The target was human proteasome assembly chaperone 4, with this sequence: MEGLVVAAGGDVSLHNFSARLWEQLVHFHVMRLTDSLFLWVGATPHLRNLAVAMCSRYDSIPVSTSLLGDTSDTTSTGLAQRLARKTNKQVFVSYNLQNTDSNFALLVENRIKEEMEAFPEKF

The starting design was a minibinder of 93 residues: SLRLLRSVLFRFLKGLAEILIYLLSQAAEEAAEEGIDAYVHASAYIEEDEDGNVEIESDFDFDPSVVPEDVQYLVRVYYRQLRQFRQVVAAEQ

Predicted complex (target, then binder):
């Protein structure tokens, strides 16, 4: 490898876990950034449906936007918004599951919240 | 307010830069595992000093043949937002 230079910023930590939800094995990759949280959820190695949300002390409603993917699919923006509200952090979410059922998405979100409770230092 | 917008853009840039460093490092590792000789560089320094002054230095330079298109697009989003941030800072003067 010629010319490769990578510089690490701030305090970055990685936390990975998996869960079987409705017969589907779902993988979660959490990256705690300096002032943000990045969450990848999926079954295949894609960077799809990437969204960001943040809360500020001056606005009680999180601001969210889609960075990658179909803007008509609100799964990533919705999850980012709810997690930003819960954590009071800027949250990036990439949701890479074909199942778009709202009840399945709730199971995914609840599993994330359970992990936050068990390992708060990783979020 | 310009100060609120400035704060939002700063936090976004910092978070996106950290994500890009990670994604570009993953692309570099994959290229190395495949024996591909390609240049990938990702660095960023994004800090606010005690007086509230912001320092931003970032350099995302890579061989596009080994970086996924979505990641390349996010690099372009980063620089577009950096330009907007600098415009907001200038307007605050």
């Amino acid at each position: 490898m010629e010319g490769l230079v990578v510089a690490a910023g701030g305090d970055v930590s990685l936390h990975n876990f998996s869960a079987r939800l409705w017969e589907q094995l779902v993988h979660f990759h959490v990256m705690r950034l300096t002032d943000s949280l990045f969450l990848w959820v999926g079954a295949t190695p894609h960077l799809r449906n990437l969204a960001v949300a943040m809360c500020s002390r001056y606005d009680s409603i999180p601001v969210s936007t889609s960075l990658l993917g179909d803007t008509s699919d609100t799964t990533s923006t919705g999850l980012a918004q709810r997690l930003a509200r819960k954590t009071n952090k800027q949250v990036f979410v990439s949701y890479n599951l074909q199942n778009t059922d709202s009840n399945f998405a709730l199971l995914v979100e609840n599993r994330i919240k359970e992990e936050m409770e068990a390992f708060p230092e990783k979020f | 307010s310009l100060r609120l917008l400035r704060s939002v853009l700063f936090r976004f840039l910092k978070g996106l830069a950290e994500i890009l460093i990670y994604l570009l490092s993953q692309a570099a590792e994959e290229a190395a595992e495949e024996g591909i000789d390609a240049y990938v560089h990702a660095s960023a320094y994004i800090e606010e000093d005690e007086d509230g002054n912001v320092e931003i230095e970032s350099d995302f330079d890579f061989d596009p043949s080994v970086v996924p298109e979505d990641v390349q697009y996010l690099v372009r989003v980063y620089y577009r937002q950096l330009r907007q941030f600098r415009q907001v800072v200038a307007a605050e003067q």

The site was a largely hydrophobic surface formed by the target's strands, including Phe38, Val52, Met54, Leu68 and Phe92, bordered by loops carrying the polar Thr34, Asp35 and Gln90. The binder laid its first helix across this surface and its second against target Leu50 and Leu68, while its first strand paired with the target's N-terminal segment at Val5. All structures and outcomes here came from computed predictions, and none was measured.

The first variant changed binder alanine 38 to leucine, aspartate 70 to isoleucine and leucine 74 to tryptophan. Ala38, in a loop, had grazed the target's N-terminus, while the other two, on the second helix, rested against target Leu68. Compared with the starting design, the variant produced looser predicted binding. Ile70 met target Leu47 and Trp74 reached Phe38, but the binder shifted and its Lys14 lost a salt bridge to target Asp35. The bulky indole may have displaced it, although no mutation was isolated.

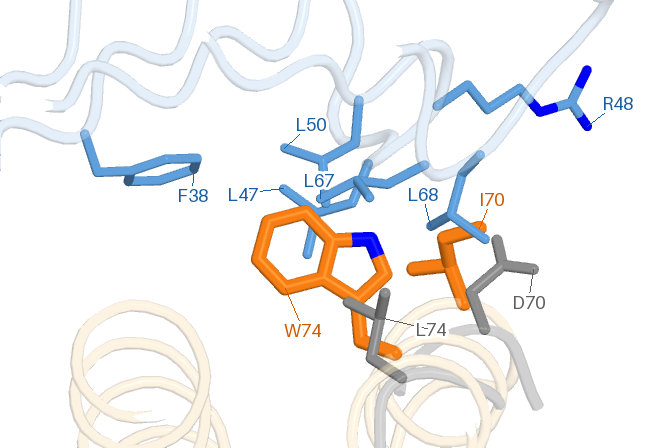
Leucine 74 to tryptophan and aspartate 70 to isoleucine near target Phe38, Leu47 and Leu68, with old side chains gray, new ones orange and target residues blue. Dashes in these pictures mark polar contacts in a single prediction; the text follows the consensus of the predictions, so the two can differ.

The next mutation was alanine 28 to phenylalanine, at a first-helix position that had brushed target Met1. The computed verdict was beneficial, and this became the parent sequence, the best design so far and the basis for further mutations. The ring made only glancing contact with target Glu2, which did not explain the gain.

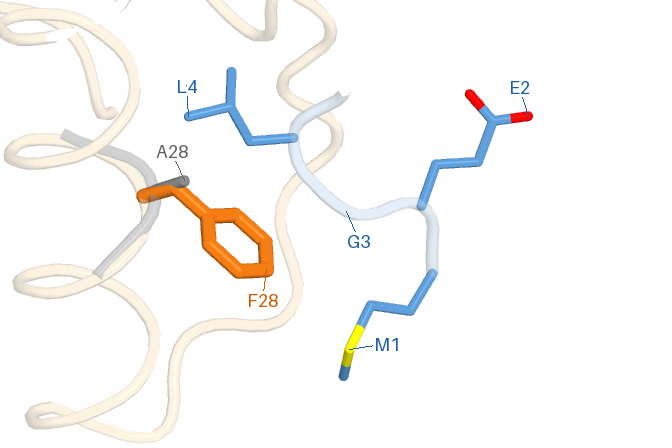
Alanine 28 to phenylalanine beside target Met1 through Leu4.

Three first-helix mutations came together: valine 8 to isoleucine, lysine 14 to isoleucine and leucine 23 to tyrosine. Val8 had lain against target Met54, Lys14 had paired with Asp35, and Leu23 had skimmed Leu47. With all three present, the binder's hold was predicted to loosen. Tyr23 settled against target Phe38 and Leu47, but Ile14 found no lasting partner and the binder moved. No single mutation could be blamed.

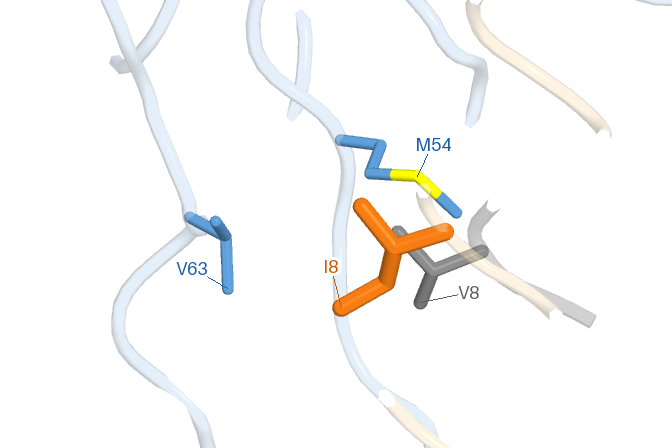
Valine 8 to isoleucine near target Met54 and Val63.

Another variant changed glutamate 18 to alanine, phenylalanine 28 back to alanine and aspartate 70 to phenylalanine. Glu18, on the first helix, had hydrogen bonded to the side chain and backbone of target Thr34, while Phe28 had grazed Glu2 and Asp70 had touched Leu68. Relative to the parent sequence, predicted binding was far looser. The binder could not be placed reliably. Removing Glu18's hydrogen bonds was a plausible cause, though inseparable from the other changes.

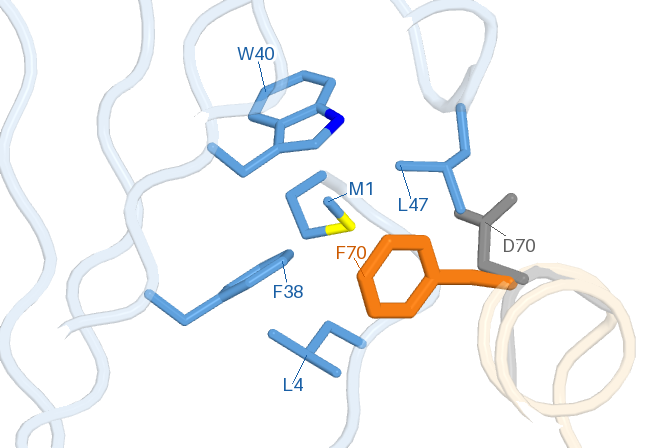
Aspartate 70 to phenylalanine near target Phe38, Trp40 and Leu47, with the old binder overlaid on the new pose.

Valine 8 to isoleucine was then tried alone, at the contact with target Met54. The prediction judged it detrimental. Ile8 still leaned on Met54, so the contacts offered no clear reason why one extra carbon should hurt.

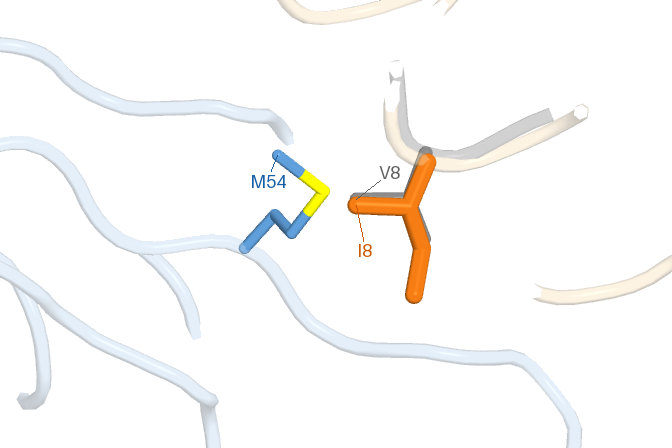
Valine 8 to isoleucine beside target Met54.

In and just before the binder's first strand, tyrosine 39 went to asparagine, serine 43 to leucine and glutamate 47 to histidine. These had touched target Glu2, Val5 and, faintly, Ala8. With these mutations, the modelled hold probably loosened. Leu43 met target Val6, but Asn39 only brushed the target and His47 made no consistent contact. Losing the tyrosine ring against Glu2 may have outweighed the new packing.

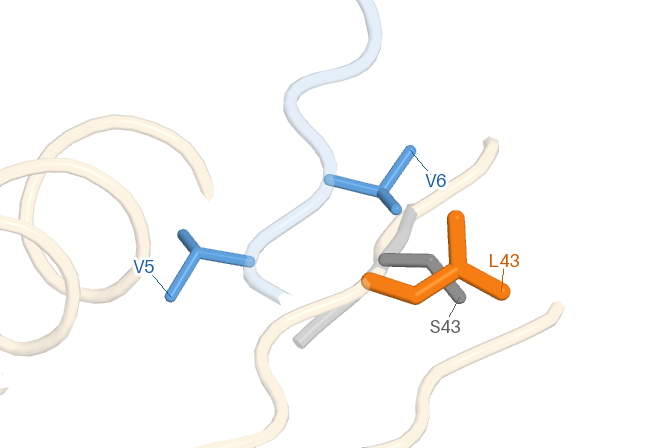
Serine 43 to leucine beside target Val5 and Val6.

Leucine 23 to tyrosine, on its own, enlarged a side chain that had scarcely reached target Leu47. Compared with the parent sequence, it produced far looser predicted binding. No trustworthy arrangement of the complex emerged, so contacts could not explain the result.

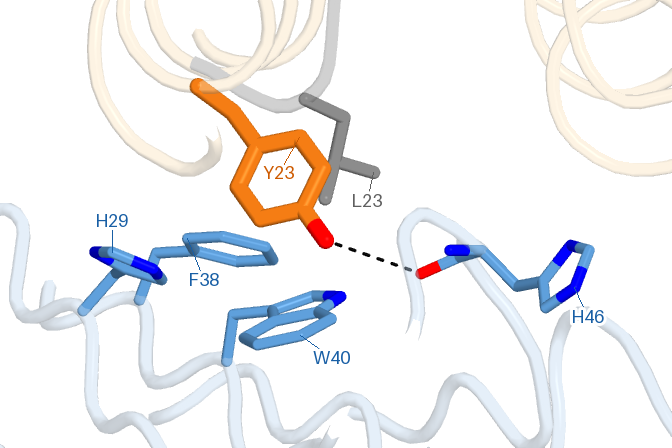
Leucine 23 to tyrosine near target His29, Phe38, Trp40 and His46, with the old binder overlaid on the new pose.

Alanine 44 to arginine altered a first-strand residue lying lightly against target Ala7 and Ala8. The computed verdict was inconsequential, and the parent sequence was kept. Arg44 formed a backbone hydrogen bond with target Ala7, while binder Asp70 and Tyr73 left target Leu68. The gains and losses may have cancelled.

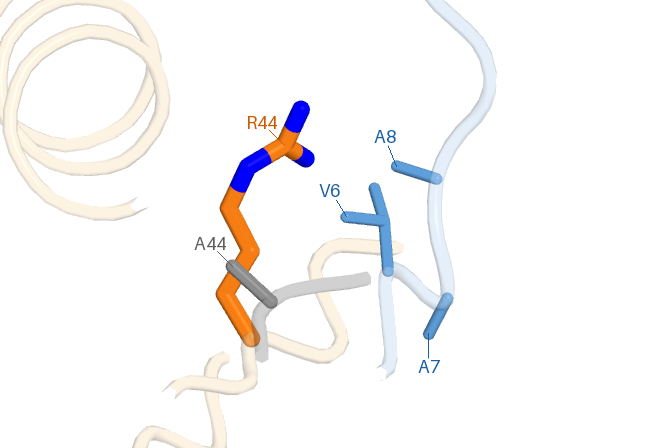
Alanine 44 to arginine beside target Val6, Ala7 and Ala8.

Phenylalanine 28 to histidine replaced the ring that had grazed target Glu2. With histidine present, the hold was predicted to loosen. His28 rested on target Met1, while binder Phe12 slipped from target Leu67 and Phe92 toward Met54. The smaller, more polar ring may have suited the position less, though its contacts did not show why.

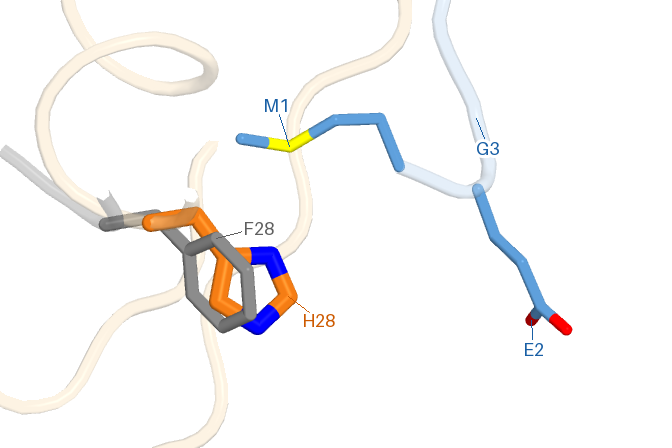
Phenylalanine 28 to histidine beside target Met1, Glu2 and Gly3.

Arginine 11 to tyrosine changed a first-helix residue whose backbone had hydrogen bonded to target Gln90. The predicted binding came out looser than the parent sequence's. Tyr11 kept that bond and lay against target Asp35 and Met54, but binder Val8 lost its contact with Met54. A flexible, positive side chain may have fitted better near the acidic Asp35.

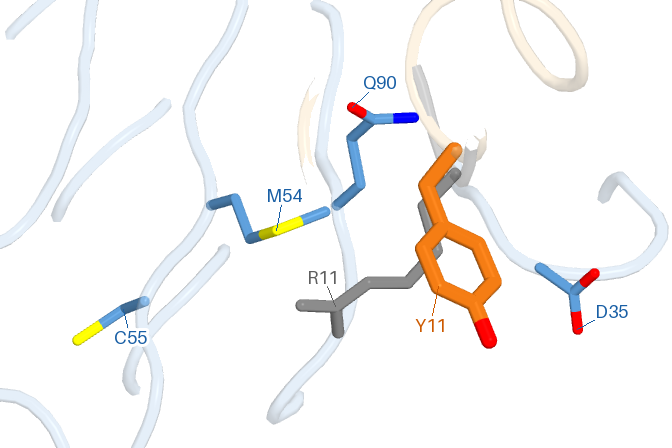
Arginine 11 to tyrosine near target Asp35, Met54, Cys55 and Gln90.

The next variant combined lysine 14 to isoleucine, leucine 23 to tyrosine and tyrosine 73 to glutamate. Lys14 had contacted target Thr34 and Asp35, Leu23 had skimmed Leu47, and Tyr73, on the second helix, had covered Leu68. The computed verdict was strongly beneficial, and this became the parent sequence. Tyr23 lay against target Phe38 and Leu47, and Glu73 stayed on Leu68. Ile14 had no regular partner, but binder Arg11 took over the salt bridge to Asp35. Since the mutations at 14 and 23 had fared poorly alongside Ile8, as had Tyr23 alone, their value seemed to depend on context, perhaps on Glu73.

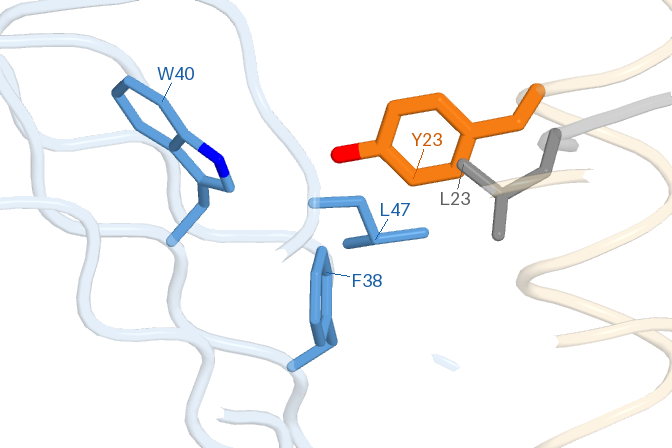
Leucine 23 to tyrosine beside target Phe38, Trp40 and Leu47.

Glutamate 73 to threonine shortened and neutralized the side chain on target Leu68. Provided threonine was present, the modelled hold loosened greatly. The binder's placement became uncertain, leaving no contacts to interpret. Tyr23 may have needed Glu73, or the beta-branched threonine may have unsettled the helix.

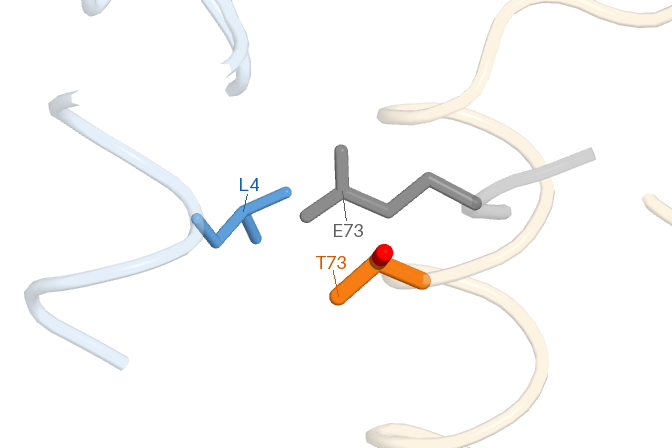
Glutamate 73 to threonine near target Leu4, with the old binder overlaid on the new pose.

Phenylalanine 12 to arginine replaced a first-helix ring lying against target Val52, Thr65 and Gln90. It produced tighter predicted binding and was carried into the parent sequence. Arg12 kept only the Val52 contact, presumably through its aliphatic stem, while binder Ala42 regained its backbone hydrogen bond with target Val5. A more flexible side chain may have let the strand pairing settle.

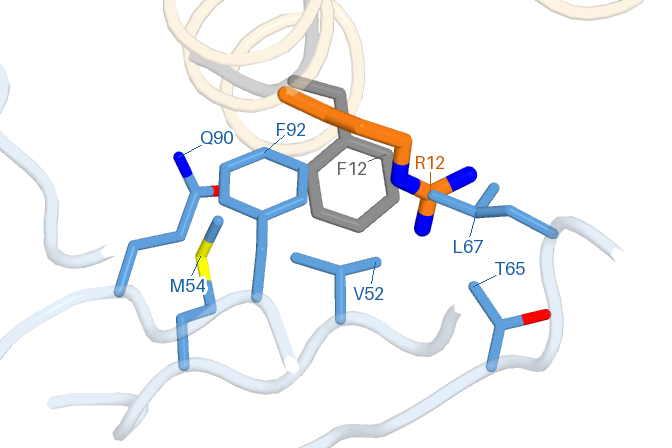
Phenylalanine 12 to arginine near target Val52, Thr65 and Gln90.

Arginine 12 to tryptophan then altered the same contact with target Val52. The prediction found it detrimental. Trp12 covered target Val52, Met54 and Thr65, but the binder shifted and lost the Ala42 bond along with contacts to target Met1 and Glu2. Extra local packing apparently came at the expense of the target's N-terminal segment.

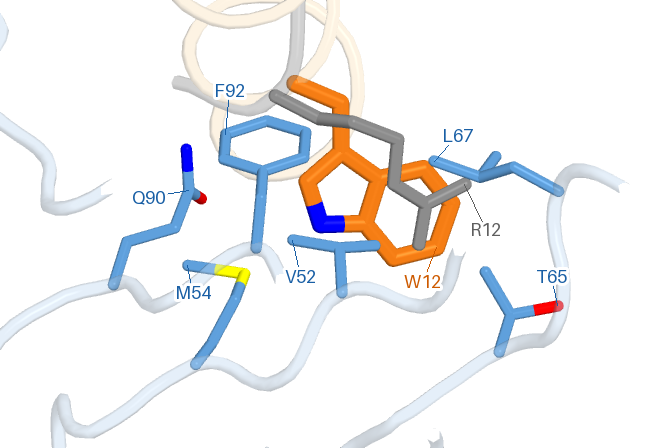
Arginine 12 to tryptophan near target Val52, Met54 and Thr65.

Tyrosine 23 to phenylalanine removed the hydroxyl from the ring against target Phe38 and Leu47. With it gone, the predicted hold stayed about the same, and the parent sequence kept tyrosine. Phe23 made both contacts, suggesting that the ring mattered more than the hydroxyl.

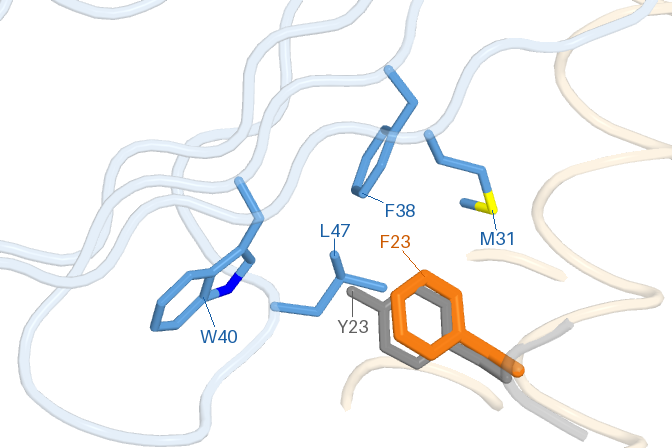
Tyrosine 23 to phenylalanine near target Met31, Phe38, Trp40 and Leu47.

The best design overall, predicted to bind far better than the start, carried Arg12, Ile14, Tyr23, Phe28 and Glu73: SLRLLRSVLFRRLIGLAEILIYYLSQAFEEAAEEGIDAYVHASAYIEEDEDGNVEIESDFDFDPSVVPEDVQELVRVYYRQLRQFRQVVAAEQ

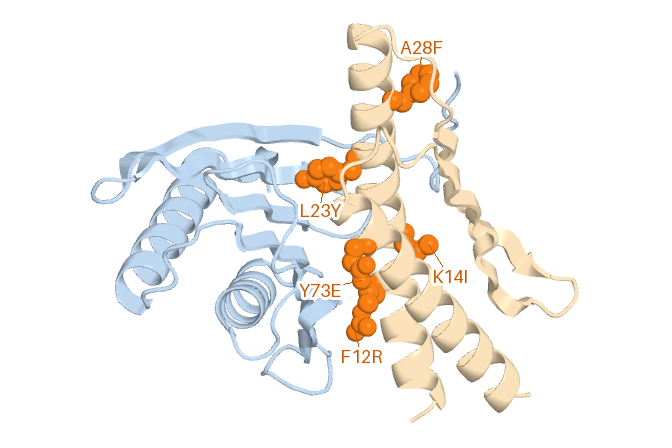
The whole final complex, with the target pale blue, the binder pale orange and side chains that differ from the start as orange spheres.

For this target, the predictions favored a hydrophobic binder face, with Leu16, Ile19 and Tyr22 covering the target's strands and Leu74 and Val77 against target Leu50, Leu67 and Leu68. At the polar rim, they favored an acidic binder Glu18 bonded to target Thr34 and a positive Arg11 near target Asp35, while Ala42 paired its backbone with target Val5. Binder position 8 did best with valine, 12 with flexible arginine and 28 with phenylalanine. An aromatic ring at 23, against target Phe38 and Leu47, was favored only in the company of Ile14 and Glu73. The predictions argued against threonine at 73, tyrosine at 11, tryptophan at 12 and, more generally, bulk that gained local contacts while shifting the binder off its others.